# A minibinder along the strand edge of an OsmC family protein

The binder covers a surface of its target, an OsmC family protein from Streptosporangiaceae, where an exposed β-strand runs beside a helix. The strand offers backbone hydrogen bonds, while the helix presents small and hydrophobic side chains between two glutamates.

Target sequence: MTSRALSPPVELLLAALGGCNIVTVEPLTAQRGHRMVRLAMTVQAEKIEASRLGPITISYDVELPEGDEKAAEVLRAVAHRVEERYCTVSRALREKTEVGLELP

Starting binder sequence: QHHHFNIHVFRDFNDEDPSKAPIYVIIERPEPKGNRYFLLEIKPDGTVTLIDELTKEEAEEIIQ

Predicted complex (target, then binder):
Amino acid sequence: MTSRALSPPVELLLAALGGCNIVTVEPLTAQRGHRMVRLAMTVQAEKIEASRLGPITISYDVELPEGDEKAAEVLRAVAHRVEERYCTVSRALREKTEVGLELP
Amino acid sequence: QHHHFNIHVFRDFNDEDPSKAPIYVIIERPEPKGNRYFLLEIKPDGTVTLIDELTKEEAEEIIQ
């Protein structure tokens, strides 16, 4: 077997969701006075039918600076707001942004 | 055929400019012969590169 396509589209969709969260959460947390050392997330999902993706779960794993006891609370608030308002990919999925089809 | 998806996305920040740090992705892909792990890099300019296929042990070291 020769080289295959890089990643199935679902894997790329989930990667984009994680990336959108990272680029949005960090600046908002930093703006509130809390810098992160590392931000990681695991994006998990299952298909509920052959061509239907079920619920998506994002699990955060963050490394915060030593001694910053308020950072976790701030991160949780920012993360909720990011999912609600600021992550374009999260909003597209949750709000079911319309996708049109134009054929020849 | 496996219908589970586990995608690990992470960024380590430097002190000077967090927006210049790349984003890394490890795709954990189930296959009949066992899971495969692919490392992708997303640069700040939007370039996405397949860096390498990892062993399970390499992937676990990075994700941990």

The binder is a 64-residue miniprotein whose first strand pairs with the target strand. All structures here are computed, and every change in binding is a prediction rather than a measurement. Each mutant is compared with the parent sequence, meaning the best design so far, and all substitutions are in the binder.

## The paired strand and its neighbours

The first mutant has asparagine in place of Asp12, methionine in place of Ile27 and glutamine in place of Arg36. It is predicted to bind worse. On the first strand, Asp12 forms a salt bridge with target Arg38, which neutral asparagine reduces to a hydrogen bond. Met27, on the second strand, still meets target Glu11 and adds target Leu12, while Gln36, on the third, only grazes target Arg4. Binder Arg29 also loses touch with target Pro8. The missing charge pair is a plausible cost, though it is not tested alone.

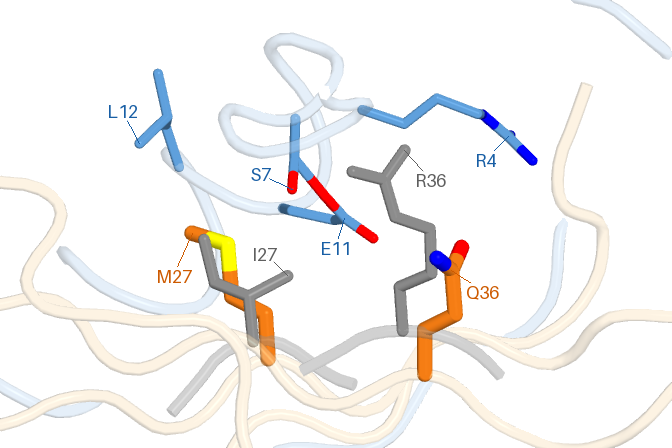
Methionine in place of Ile27 and glutamine in place of Arg36, with old side chains gray, new ones orange, and target Arg4, Glu11 and Leu12 blue. These views use one predicted model apiece and draw its polar contacts as dashes; the text goes by what most predictions agree on, which may be fewer bonds.

With tryptophan in place of Phe5, leucine in place of Phe10 and lysine in place of Pro18, affinity is expected to fall. Phe5, early in the first strand, sits in a largely nonpolar pocket formed by target Val10, Glu11, Leu14, Ala45, Lys47 and Leu53. The larger tryptophan trades target Glu11 for Glu46. Further along, Leu10 keeps target Ala40 but loses Arg38. In the following loop, Lys18 gives up proline's contact with target Glu26 and brings a positive charge near target Arg35. Any of these could contribute.

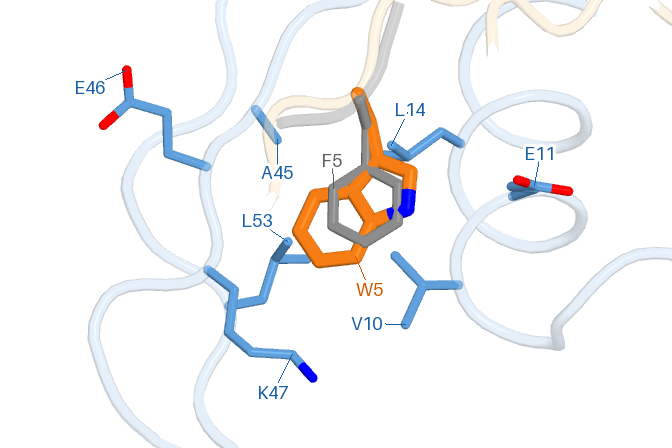
Tryptophan in place of Phe5, among target Val10, Glu11, Leu14, Glu46 and Leu53.

Aspartate in place of Phe10, histidine in place of Phe13 and methionine in place of Ile62 are together expected to reduce affinity. Asp10 gains a salt bridge with target Arg38. However, Phe13, which ends the first strand, lies against target Glu26, Met36, Arg38 and Leu39 and makes a backbone hydrogen bond with target Val37; histidine retains only the Arg38 contact. Hydrogen bonds from the backbone of binder Arg11 to target Leu39, and of binder helix position 62 to target Arg38, also go. The new charge pair apparently cannot make up for a loosened strand end.

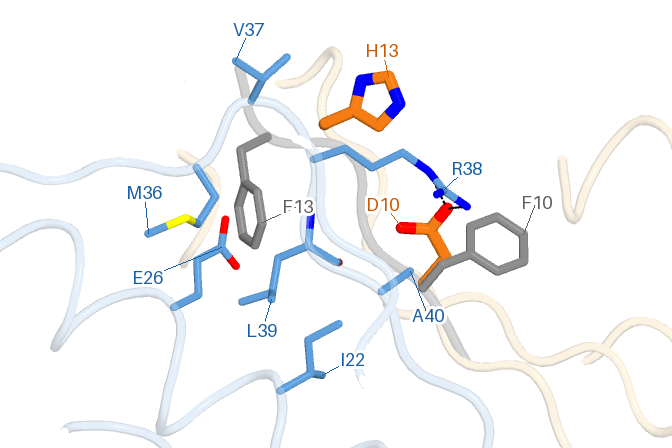
Histidine in place of Phe13 and aspartate in place of Phe10, with target Glu26, Met36, Arg38 and Ala40.

## Around target Glu11

A mutant with only asparagine in place of Ile7 is predicted to bind worse. Isoleucine reaches from the first strand to Glu11, Leu14 and Ala15 of the target helix. Asparagine preserves the backbone pairing with target Val43 and hydrogen-bonds to the backbone of target Glu11, but the packing disappears, as does that of binder His8 against target Thr42. This site seems to value a well-fitted hydrophobic side chain above an extra polar bond.

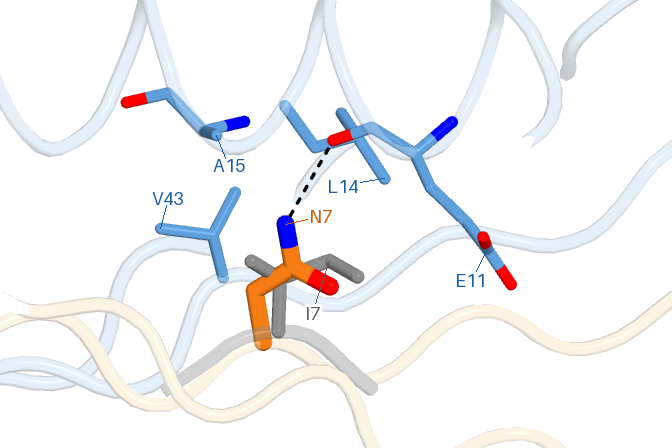
Asparagine in place of Ile7, with target Glu11, Leu14, Ala15 and Val43.

Asparagine in place of Arg29, on the second strand, is expected to reduce affinity. Arginine forms a salt bridge with target Glu11, hydrogen-bonds to the backbone of target Leu6 and rests against target Pro8. Asparagine holds no lasting contact, probably because it lacks both the reach and the charge.

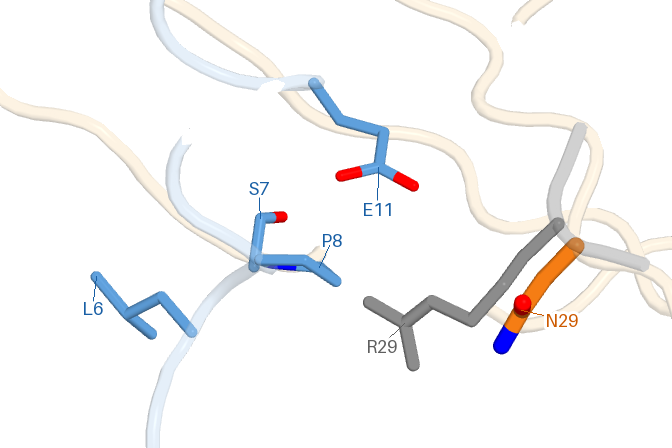
Asparagine in place of Arg29, with target Leu6, Pro8 and Glu11.

## The helix face and the strand ends

The next mutant carries glutamate in place of Pro18, phenylalanine in place of Val25 and methionine in place of Leu50. It is predicted to bind much worse. Where proline touches target Glu26, glutamate sets like charges side by side. Phe25, on the second strand, reaches only target Ala15, just as valine does, and Met50, on the fourth, loses leucine's contact with target Leu6. Binder Val9 and Arg11 both part from target Ile22. Repulsion and extra bulk over the helix may each disturb the fit.

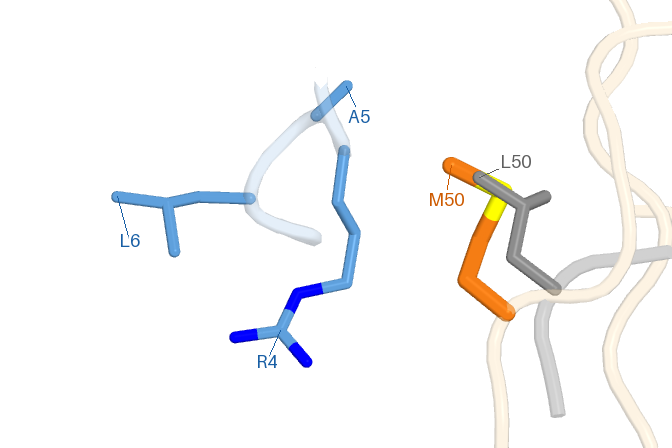
Methionine in place of Leu50, with target Arg4, Ala5 and Leu6.

Combining leucine in place of Phe5, histidine in place of Phe10 and valine in place of Ile23 is expected to reduce affinity sharply. Leu5 fills less of the pocket, losing side-chain contact with target Glu11, Ala45 and Leu53. His10 merely skims the target, while Val23, on the second strand, keeps target Ile22. Binder His2 gains a hydrogen bond to target Glu46, but binder Arg11 loses its backbone pairing with target Leu39. Diminished packing at both phenylalanine sites is a likely explanation.

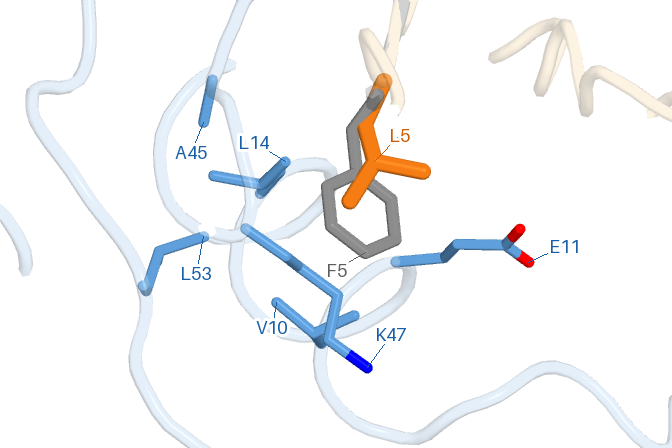
Leucine in place of Phe5, among target Val10, Leu14, Ala45, Lys47 and Leu53.

With glycine in place of Phe13 as the sole substitution, the design is predicted to bind worse. Both the ring's contacts and the backbone bond to target Val37 vanish. Binder Arg11 finds a salt bridge with target Glu26, yet it and binder Val9 lose target Ile22, and binder Phe10 loses target Arg38. These wider changes suggest that the ring holds this whole end of the strand in position, which flexible glycine cannot do.

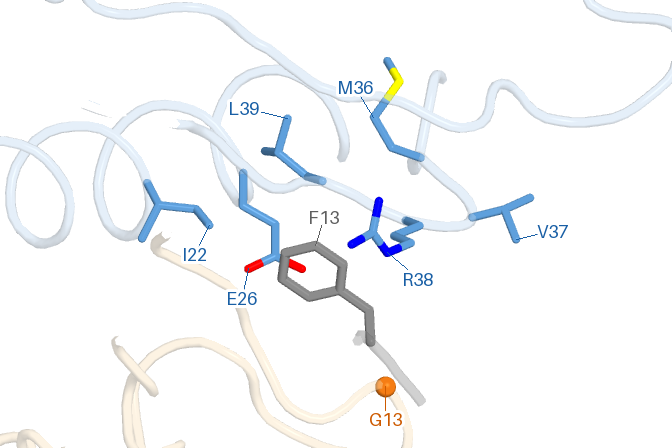
Glycine in place of Phe13, with target Glu26, Met36, Val37, Arg38 and Leu39.

Tryptophan in place of Val9, lysine in place of Arg29 and tyrosine in place of Ile63 give a mutant predicted to bind far worse. Val9, midway along the first strand, faces target Gly18 and Ile22. Tryptophan additionally touches target Ala15, Gly19 and Met41, but binder Val25 and Arg11 lose their helix contacts, so the large ring may act as a wedge. Lys29, although still positive, keeps only target Pro8 and forms no salt bridge. In the binder helix, Tyr63 loses a marginal contact with target Arg38.

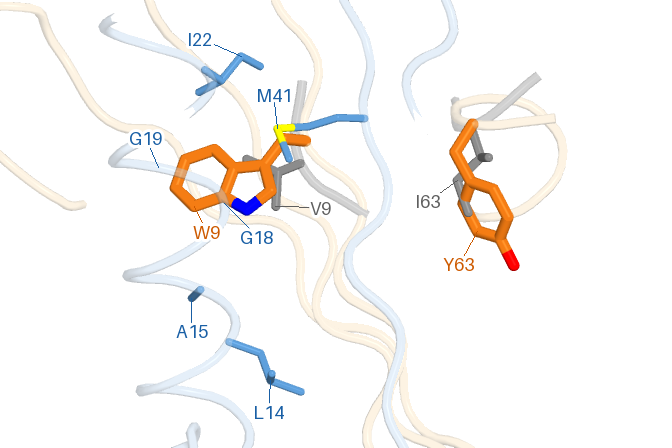
Tryptophan in place of Val9 and tyrosine in place of Ile63, with target Ala15, Gly18, Gly19, Ile22 and Met41.

Tyrosine in place of Ile7 is expected to reduce affinity greatly. The binder can no longer be placed reliably on the target, so there are no new contacts to interpret. Presumably the space that isoleucine occupies beside target Leu14 and Ala15 is too tight for a phenol ring.

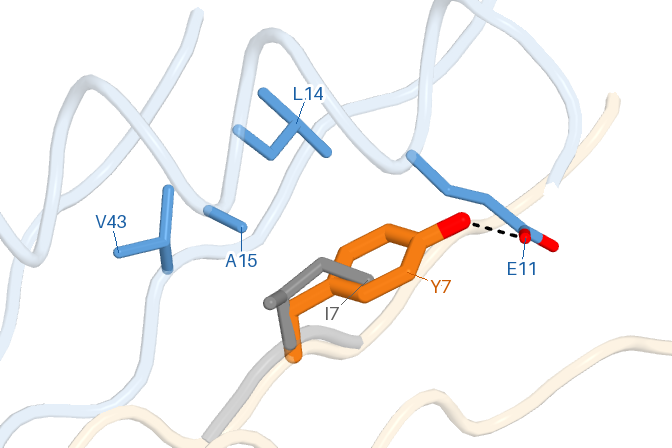
Tyrosine in place of Ile7, with target Glu11, Leu14, Ala15 and Val43.

## The aromatic sites and the rim

A mutant with leucine in place of Phe5, tyrosine in place of Arg29 and threonine in place of Ile62 is predicted to bind much worse. Its position on the target is too uncertain for contacts to explain the result. It lacks both the ring that fills the pocket and the arginine that pairs with target Glu11, and these losses may compound. The starting design remains the parent sequence.

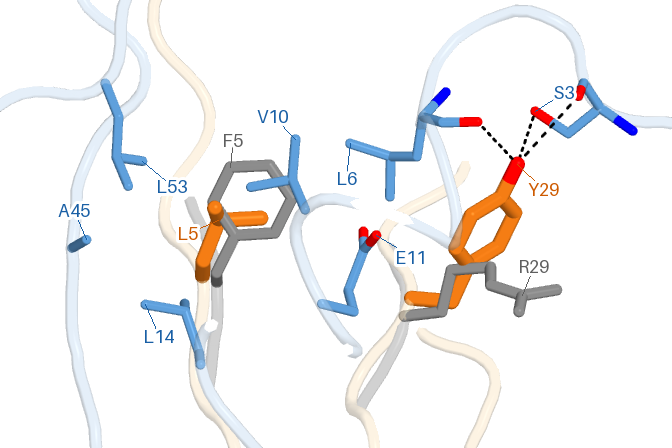
Leucine in place of Phe5 and tyrosine in place of Arg29, with target Leu6, Val10, Glu11 and Leu14.

Tyrosine in place of Phe13, histidine in place of Ile27 and methionine in place of Leu40 leave predicted affinity essentially unchanged. Tyr13 reproduces phenylalanine's contacts, including the backbone bond, which suggests that the six-membered ring is what matters. His27 adds a hydrogen bond to target Glu11, and Met40, on the third strand, firms up a faint contact with target Leu12. These additions bring no net benefit, and the substitutions are not kept.

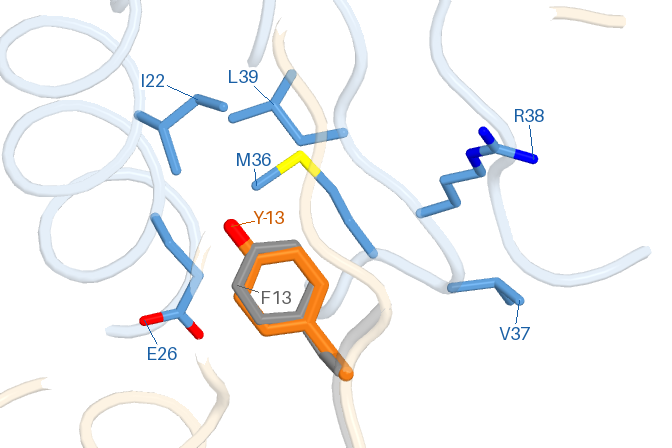
Tyrosine in place of Phe13, with target Glu26, Met36, Val37, Arg38 and Leu39.

The next mutant has lysine in place of His3, tyrosine in place of Phe5 and glutamate in place of Asp12. It is predicted to bind better. Lys3, just ahead of the first strand, retains the backbone bond with target Lys47. Tyr5 meets the same pocket residues as phenylalanine, and Glu12 preserves the salt bridge with target Arg38. The unchanged contacts do not explain the gain, and no single substitution can be credited. All three enter the parent sequence.

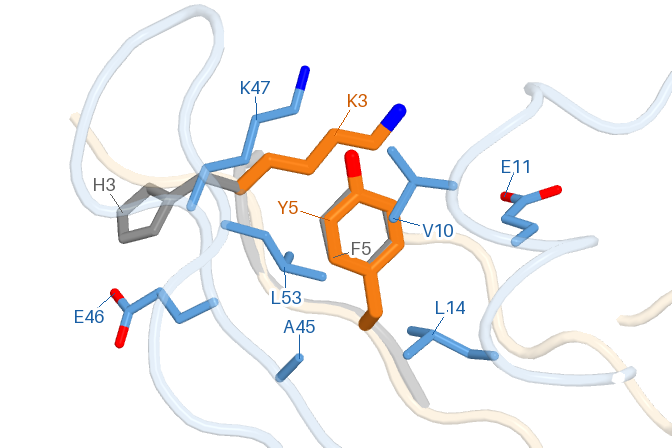
Tyrosine in place of Phe5 and lysine in place of His3, with target Val10, Leu14, Ala45, Lys47 and Leu53.

Aspartate in place of Ala21, in the loop before the second strand, is expected to enhance affinity. Neither residue makes a persistent contact with the target, so the interface offers no direct reason. An effect on loop shape or overall charge is possible. Asp21 is carried forward in the parent sequence.

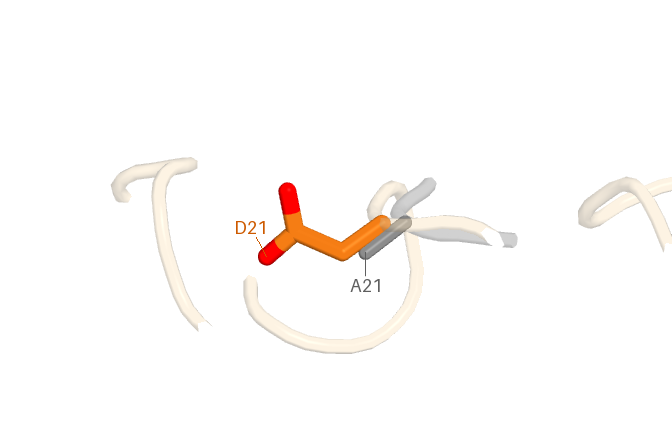
Aspartate in place of Ala21, with no target residue near enough to be drawn.

With glutamate in place of Pro30, the design is predicted to bind about as well as the parent sequence. This second-strand position adjoins binder Arg29, but neither proline nor glutamate engages the target steadily, which is consistent with the neutral result. Proline stays.

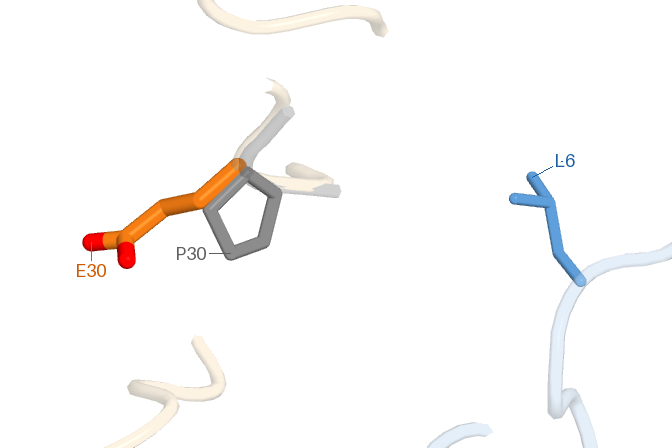
Glutamate in place of Pro30, with target Leu6.

Arginine in place of Glu12, leucine in place of Phe13 and leucine in place of Ile27 are expected to reduce affinity substantially. Reversing the charge at position 12 removes both the salt bridge and the packing with target Arg38. Leu13 touches only that arginine and loses the backbone bond to target Val37, while Leu27 keeps target Glu11. Binder Val9 and Arg11 again leave target Ile22, pointing to a dislodged strand end as the likely cause.

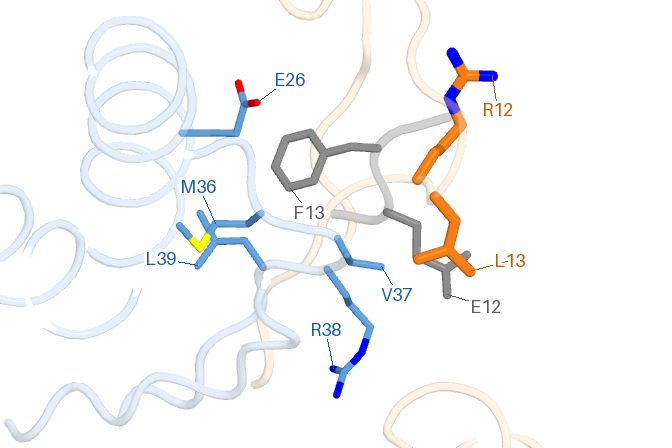
Leucine in place of Phe13 and arginine in place of Glu12, with target Glu26, Met36, Val37, Arg38 and Leu39.

## The interface as a whole

The best design has lysine in place of His3, tyrosine in place of Phe5, glutamate in place of Asp12 and aspartate in place of Ala21. It is predicted to bind better than the starting design, and its interface is modelled with confidence.

Final binder sequence: QHKHYNIHVFREFNDEDPSKDPIYVIIERPEPKGNRYFLLEIKPDGTVTLIDELTKEEAEEIIQ

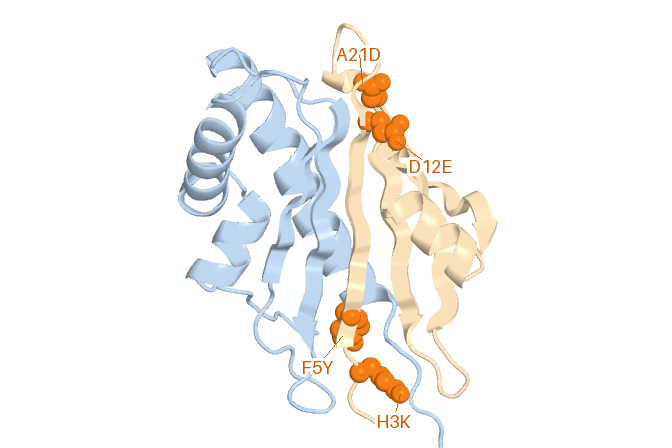
The final complex, with the target pale blue, the binder pale orange and the side chains that differ from the start as orange spheres.

The predictions favor a binder strand paired along the target backbone from Val37 to Lys47, with phenylalanine or tyrosine at binder positions 5 and 13. Between these rings, they favor compact branched hydrophobic residues facing the target helix, as in binder Ile7 and Val9. An acidic residue at binder position 12 complements target Arg38, and arginine at binder position 29 complements target Glu11. Single substitutions support the roles of positions 7, 13 and 29, as well as the unexplained benefit of binder Asp21; the other preferences are inferred from combined changes.

The predictions disfavor a polar or bulky residue at binder position 7, loss of the six-membered ring at 13 and loss of arginine at 29. More tentatively, they argue against leucine or tryptophan at 5, large rings at 9 and 25, replacing binder Phe10, and charges at 18 that sit beside like charges on the target. Added contacts bring no predicted benefit in the mutants where the existing strand pairing or helix packing gives way.